# Substitutions in a nanobody directed at an ABATE domain-containing protein

The target was an ABATE domain-containing protein from Pseudonocardia.

Target sequence: MRYELGSGNVALDLAGTVSHRHAEDRHDRLPDPAALAAWTVRTGLVDQAPPADAAGLAATTELREAVYRLARATLEGRTGETGDRELVNRVAALPPVRIRLLGGGGLAREGDLTAVRATVAIAAIELLGGPDVARLKACGAHPCSRLYVDRSRRGDRRWCDMSGCGNRAKAAAYRRRKAAAETGRAVGA

Starting nanobody, numbered sequentially along the chain: QVQLQESGGGLVQAGGSLRLSCAASGRTFSDAIMGWFRQAPGKEREFVATILPNAGRTYYTDSVKGRFTISRDNAKNTVYLQMNSLKPDDTAVYYCAAADGTEGWLTEESIYDYWGQGTQVTVSS

The two are predicted to dock like this:
Amino acid sequence: MRYELGSGNVALDLAGTVSHRHAEDRHDRLPDPAALAAWTVRTGLVDQAPPADAAGLAATTELREAVYRLARATLEGRTGETGDRELVNRVAALPPVRIRLLGGGGLAREGDLTAVRATVAIAAIELLGGPDVARLKACGAHPCSRLYVDRSRRGDRRWCDMSGCGNRAKAAAYRRRKAAAETGRAVGA
Amino acid sequence: QVQLQESGGGLVQAGGSLRLSCAASGRTFSDAIMGWFRQAPGKEREFVATILPNAGRTYYTDSVKGRFTISRDNAKNTVYLQMNSLKPDDTAVYYCAAADGTEGWLTEESIYDYWGQGTQVTVSS
């Protein structure tokens, strides 16, 4: 799994499973347990999809929202809610996804949804309590609500994904310039 | 028994620099939010800067951004405020403060449980 084009932290990837959180077209990409199971493989947390049920989904979305609120509090210059911090700490204390070095090289990742949540909570703590918290940003492209870690050399990244939100912002700017030029040409003719 | 002690204040000419220190004793503050506030004569105490545990993220009031830098050294249980390009309007008593996780805004005095006695900074024109 490469995180170069993602958020830079798997806890923020989980928070990013709700698109456009504050807009009319808000969309939860984890609507059911099957979607959650697929997500755990797509992110590289585990090699094979674990069993998933409604209770596992509810617990995972509860953690997701706590992580999002804690990250937002940091961005906004507020302390996080005690309940959210305690939830993340409790989940992080559970056994995480097990990793093994394979005899021929490479690694294996094995765990159930509880281990997935523990692994995500540990990643959240390492981000929010560690030095990378200085690089935590919100995407500058409306209506995107994604949070990301800016690991660019100059610390000046503005969008969660240059190939997505960055390109959309640049394309909109190009269309505005083209429309203005066409209006100007029509007037001058 | 818990004490925050500021030092490094004094008289400086406009354009000059000072470095304030706040040494903590009676407990470690490596897990605490640490900050600086200031009070000019006849004014209410105002937020200057705060730093999260583990020196990860800092916050500044607008009037000091780019001129002041907050930092911490957890091994010495100490927080610093480097003040550059000082102006007469920076004249104030500067207070060190610490918070243990009271919910609220980092700019509000009410979240800070521990306070130092203050150190005077005077910037002459």

All structures and binding effects described here were predicted by computation, and none was measured.

## 1. G56A+L106Y

The first candidate, G56A+L106Y, was predicted to stabilize the complex relative to the starting nanobody. In CDR2, G56 had made a backbone hydrogen bond to target A134, whereas alanine rested against target P131. Nearby, binder N54 gained a hydrogen bond to the backbone of target G130.

In CDR3, L106 had lain against target G77 and bonded to it backbone to backbone. Tyrosine kept these contacts, extended along target R78 and T79, and hydrogen-bonded to the R78 backbone. A flat ring with a polar tip plausibly suited this loop, although the gain could not be assigned to either substitution alone. Both were carried forward.

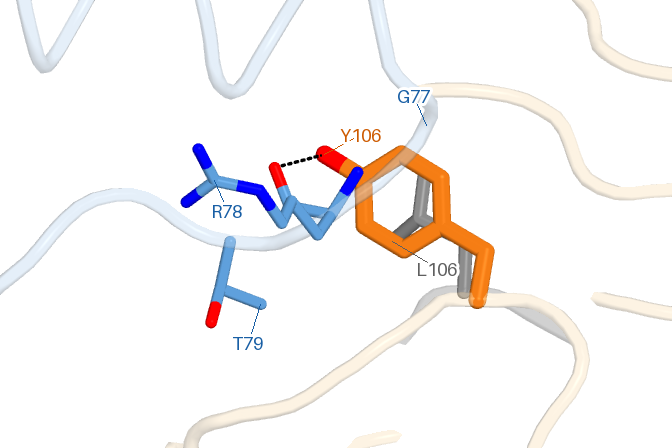
L106Y is shown beside target G77, R78 and T79, with the old side chain gray, the new one orange and target residues blue. Only one of the repeated predictions is pictured each time, with dashes for its possible hydrogen bonds; only those that persist from model to model count as bonds in the text.

## 2. R57N

With R57N in CDR2, predicted affinity fell far below that of the best design so far. The arginine had packed against target T74, L75 and V133 while hydrogen-bonding to the backbone of V133 and L136. The candidate could not be placed reliably on the target, but asparagine was probably too short to span this site. R57 was retained.

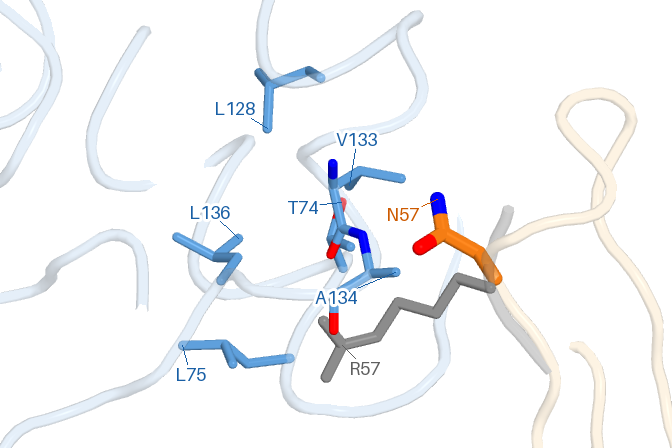
R57N is overlaid on the earlier design's pose, near target T74, L75, V133 and L136.

## 3. Y106S

Y106S was predicted to destabilize the complex severely, and the tyrosine stayed. No dependable binding arrangement emerged for the candidate. Serine preserved a hydroxyl group but presumably lacked the reach and surface with which the ring had covered target G77, R78 and T79.

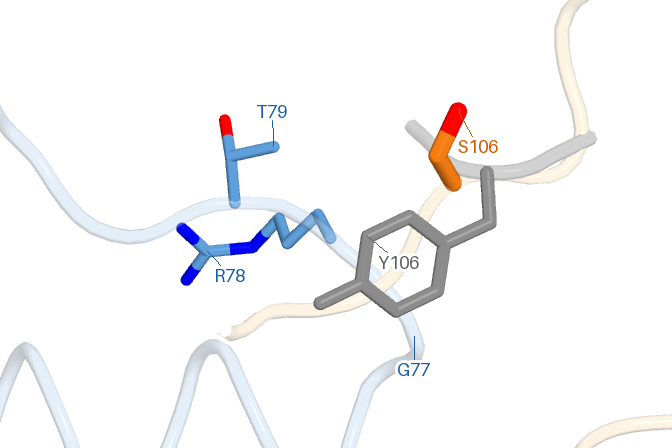
Y106S is superimposed on the earlier design's pose beside target G77, R78 and T79.

## 4. A99L

Predicted affinity rose with A99L in CDR3. Alanine had made no persistent contact with the target, while leucine just grazed target T79. So light a touch did not fully explain the gain, and the larger side chain may also have supported the binder's own loop. This candidate became the best design so far.

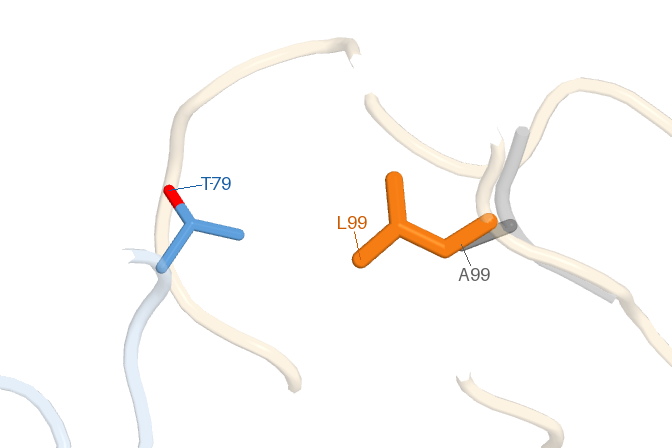
A99L is shown next to target T79.

## 5. Y106L

Y106L, which restored the original residue, was inferior by the score and was not kept. Leucine maintained the backbone hydrogen bond to target G77 and packed against G77 and R78. It lost the contact with target T79 and the hydrogen bond to the R78 backbone, suggesting that tyrosine contributed more than hydrophobic bulk.

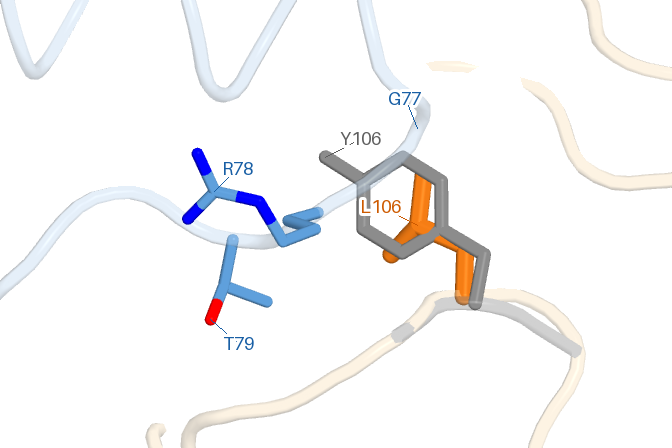
Y106L is shown against target G77, R78 and T79.

## 6. L52N+W105Y

The pair L52N+W105Y lowered predicted affinity sharply and was discarded. In CDR2, L52 had lightly touched target V133, while W105 in CDR3 had lain against target E76 and R78. The candidate's placement was too uncertain to define new contacts. A polar amide near valine, a smaller aromatic ring, or both could have been responsible.

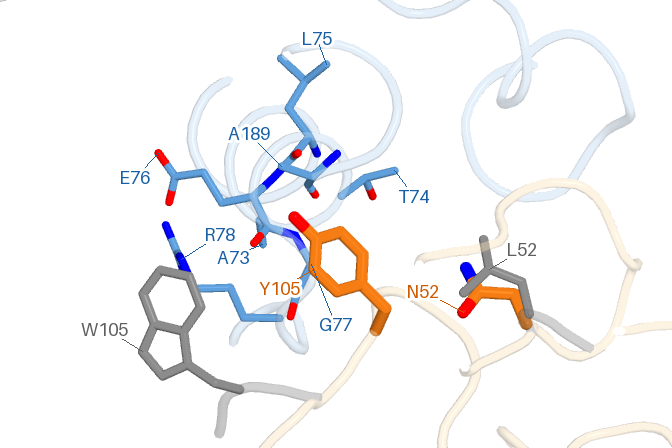
W105Y and L52N are overlaid on the earlier design's pose, with target residues including T74, L75, E76, G77 and R78.

## 7. A55G+T58A+T102G+W105R

The candidate carrying A55G+T58A+T102G+W105R was superior by the score. Binder positions 55 and 58 made no lasting target contact before or after, and position 102 continued to brush target T79. At position 105, arginine gave up tryptophan's contact with target E76 but still packed against target R78, despite their shared positive charge.

Elsewhere, binder L52 settled against target V133, and binder E103 came close to the similarly charged target E81. These mixed changes offered no clear explanation. The new glycines may have let the loops adjust, but no substitution was tested separately. All four were carried forward.

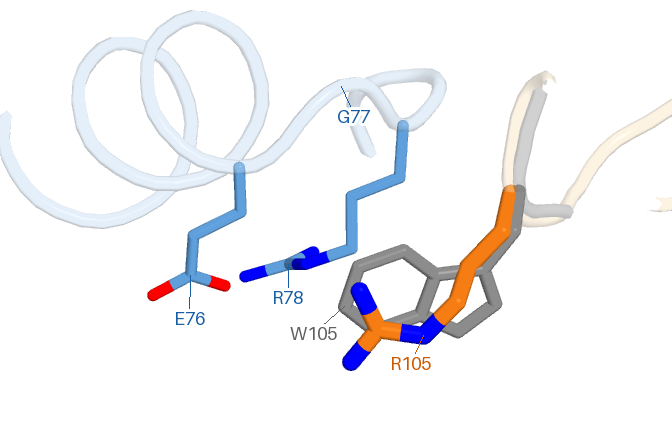
W105R is shown with target E76, G77 and R78.

## 8. N54K

N54K in CDR2 was predicted to destabilize the complex. Asparagine had hydrogen-bonded to the backbone of target G129 and G130, whereas lysine found no steady partner, and binder L52 lost its packing against target V133. A short amide appeared better matched to this exposed glycine backbone than a long, flexible cation. N54 remained.

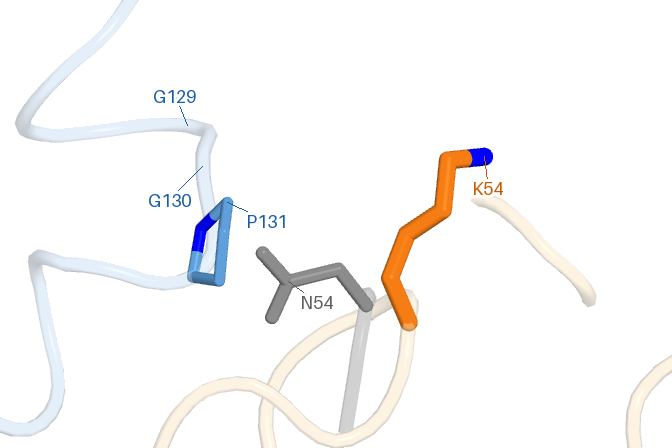
N54K is shown near target G129, G130 and P131.

## 9. L52M+G104T

Predicted affinity fell steeply with L52M+G104T, and neither substitution was adopted. Binder L52 had packed against target V133, and G104 in CDR3 had used its backbone to hydrogen-bond with target T79. The candidate had no reliable bound geometry. Branched threonine may have obstructed the close backbone approach, though an effect of methionine could not be excluded.

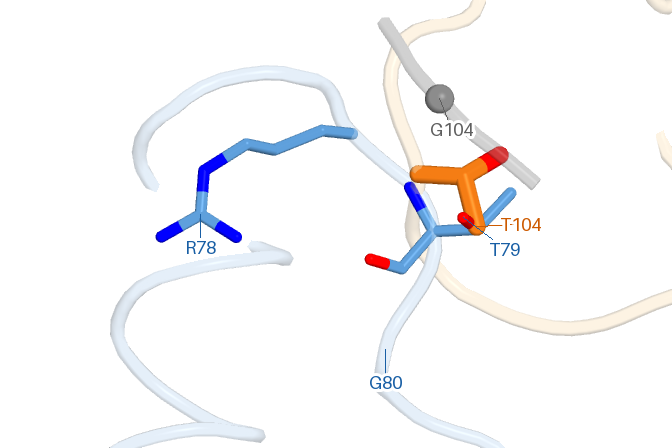
G104T is laid onto the earlier design's pose beside target R78, T79 and G80.

## 10. Y59S+Y106H

By the score, Y59S+Y106H was far inferior to the best design so far. In CDR2, Y59 had packed against target T74 and G77 and hydrogen-bonded to the T74 backbone, and serine sustained none of this. Histidine at binder position 106 kept the backbone bond to target G77 and the packing against G77 and R78, but lost the T79 contact and the R78 backbone bond.

Binder E103 no longer sat close to target E81, but any electrostatic relief was apparently outweighed. Either substitution could have contributed to the loss, and both tyrosines were retained.

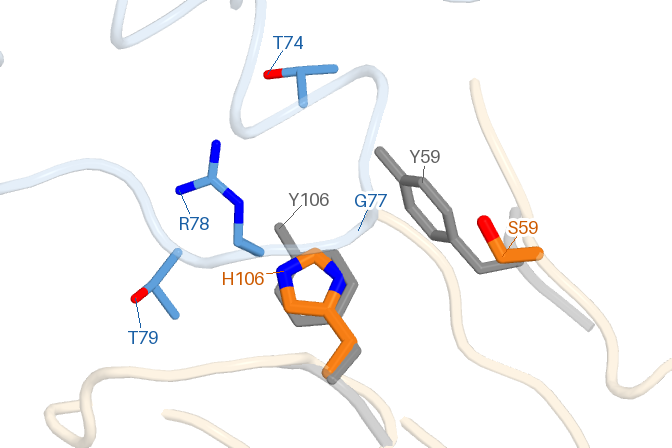
Y106H and Y59S are shown with target T74, G77, R78 and T79.

## 11. Y59R

Y59R was predicted to destabilize the complex strongly and was set aside. Arginine still lay against target G77 and made a hydrogen bond to the backbone of target L75, but tyrosine's contacts with target T74 disappeared. Bonding to the neighboring residue seemed a poor replacement for the ring's fit at this helix end.

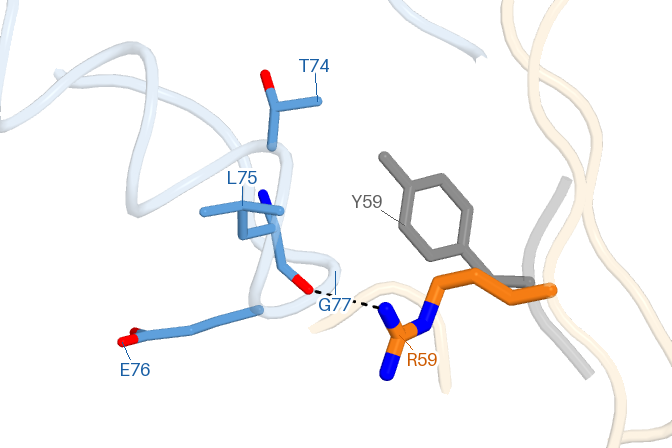
Y59R is shown beside target T74, L75, E76 and G77.

## 12. N54T+R57W+Y59Q+G104Q

A large fall in predicted affinity followed N54T+R57W+Y59Q+G104Q, so the best design so far was unchanged. Every replaced residue had bonded to target backbone: binder N54 to G129 and G130, R57 to V133 and L136, Y59 to T74, and G104 to T79. The candidate yielded no trustworthy structure of the complex. Disruption of this network was a likely cause, but the individual effects could not be separated.

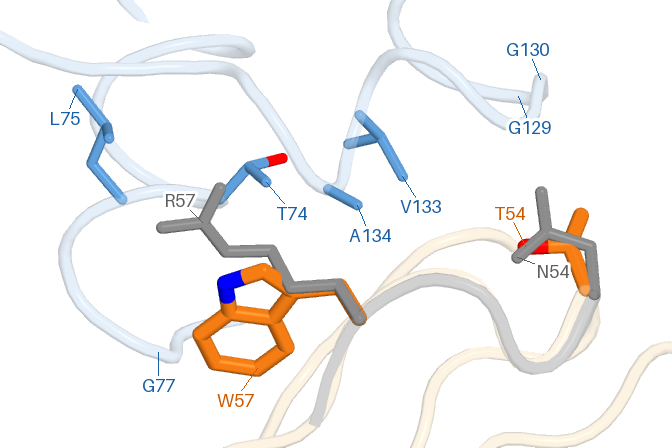
R57W and N54T are superimposed on the earlier design's pose, near target T74, L75, G129, G130 and V133.

## 13. Y59L

Y59L proved much inferior by the score and was dropped. Leucine only brushed target G77 and lost both the packing and the hydrogen bond at target T74. Together with the arginine result, this suggested that the site favored an aromatic ring and a well-placed hydroxyl in combination.

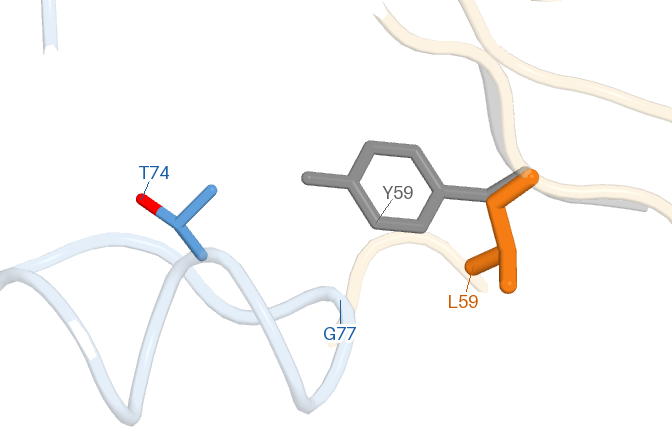
Y59L is shown near target T74 and G77.

## 14. E103R

E103R in CDR3 left predicted affinity essentially unchanged. Glutamate had hydrogen-bonded to target T82 while lying near the negative charge of target E81. Arginine also bonded to T82, packed against E81 and formed a salt bridge with it, and added a hydrogen bond to the backbone of target G80.

The added contacts did not explain the neutral result. Possibly the cost of desolvating and ordering arginine offset them. E103 was kept.

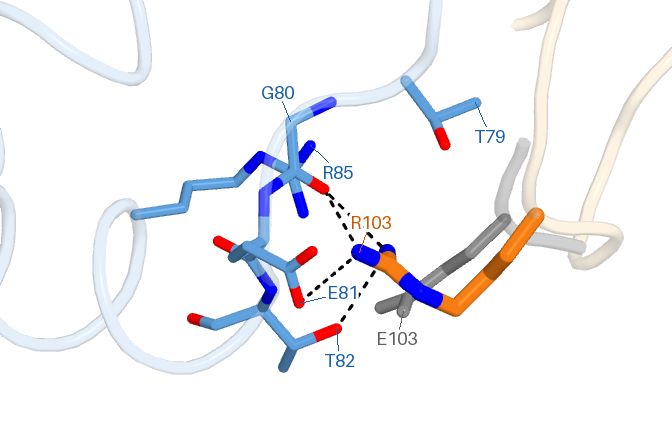
E103R is shown with target residues including G80, E81, T82 and R85.

## 15. R57N

R57N, now made in the design from candidate 7, was again predicted to destabilize the complex greatly. This time the contacts could be read: asparagine still packed against target V133 but lost arginine's hydrogen bonds to the backbone of V133 and L136.

Binder L52 also lost its packing against target V133, N54 its bond to target G129, and A56 its contact with target P131. Arginine thus appeared to hold much of CDR2 in position, and it was retained.

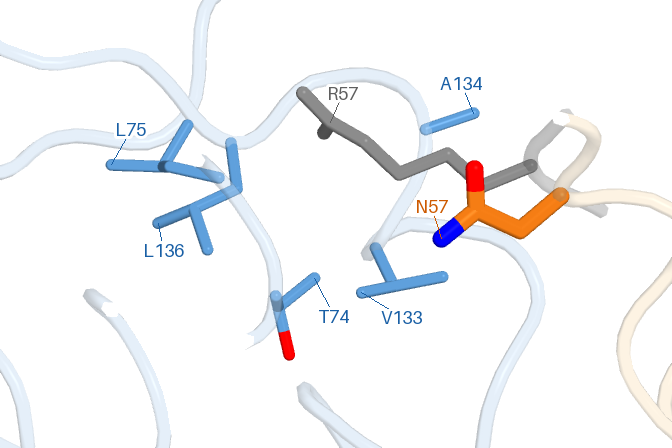
R57N is shown among target T74, L75, V133, A134 and L136.

## 16. L52F+R57K+G104A+R105L

With L52F+R57K+G104A+R105L, predicted affinity fell heavily, and the candidate was rejected. The replaced residues had engaged target V133 and L136 from CDR2, and target R78 and T79 from CDR3. Their successors could not be positioned with confidence. Lysine kept the charge but lacked arginine's branched hydrogen-bond donors, and phenylalanine or alanine may have crowded the interface, but no single cause was isolated.

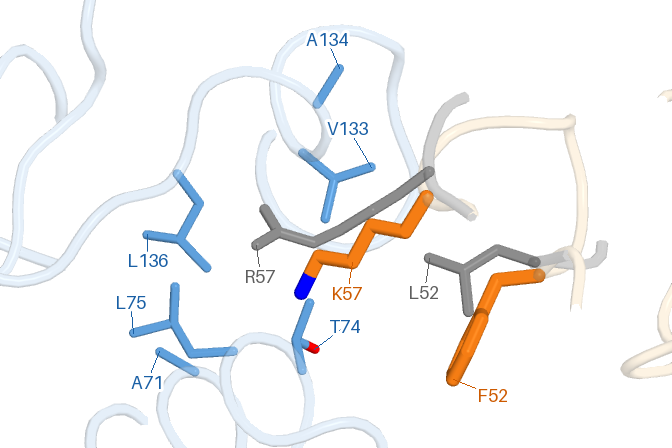
R57K and L52F are overlaid on the earlier design's pose, near target T74, L75, V133 and L136.

## The resulting design and what the target favored

Candidate 7 was the best overall, with a confidently modelled interface and a predicted affinity far above that of the start. It carried A55G+G56A+T58A+A99L+T102G+W105R+L106Y.

Final sequence: QVQLQESGGGLVQAGGSLRLSCAASGRTFSDAIMGWFRQAPGKEREFVATILPNGARAYYTDSVKGRFTISRDNAKNTVYLQMNSLKPDDTAVYYCAALDGGEGRYTEESIYDYWGQGTQVTVSS

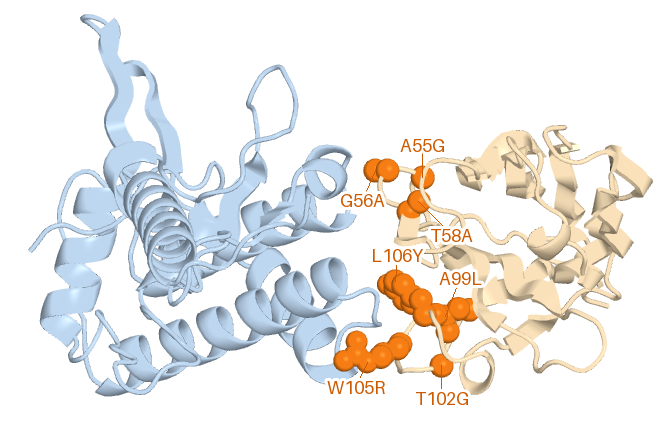
The whole final complex is shown with the target pale blue, the binder pale orange and side chains that differ from the start as orange spheres.

The predictions favored a binder that recognized exposed target backbone and packed closely around it. In CDR2, this meant a short amide at position 54 for target G129 and G130, arginine at 57 for target V133 and L136, and tyrosine at 59 for target T74 and G77. In CDR3, it meant tyrosine at 106 along target G77 to T79, with leucine preferred to alanine at 99. Binder L52, A56 and G104 also belonged to the favored interface, although they were only varied alongside other residues.

Charge matching appeared less important at binder positions 103 and 105, where a salt bridge at the former brought no predicted gain and like charges were tolerated at both. The predictions argued against shortening R57, replacing Y59 or Y106, putting lysine at position 54 and, less certainly, adding a side chain to G104.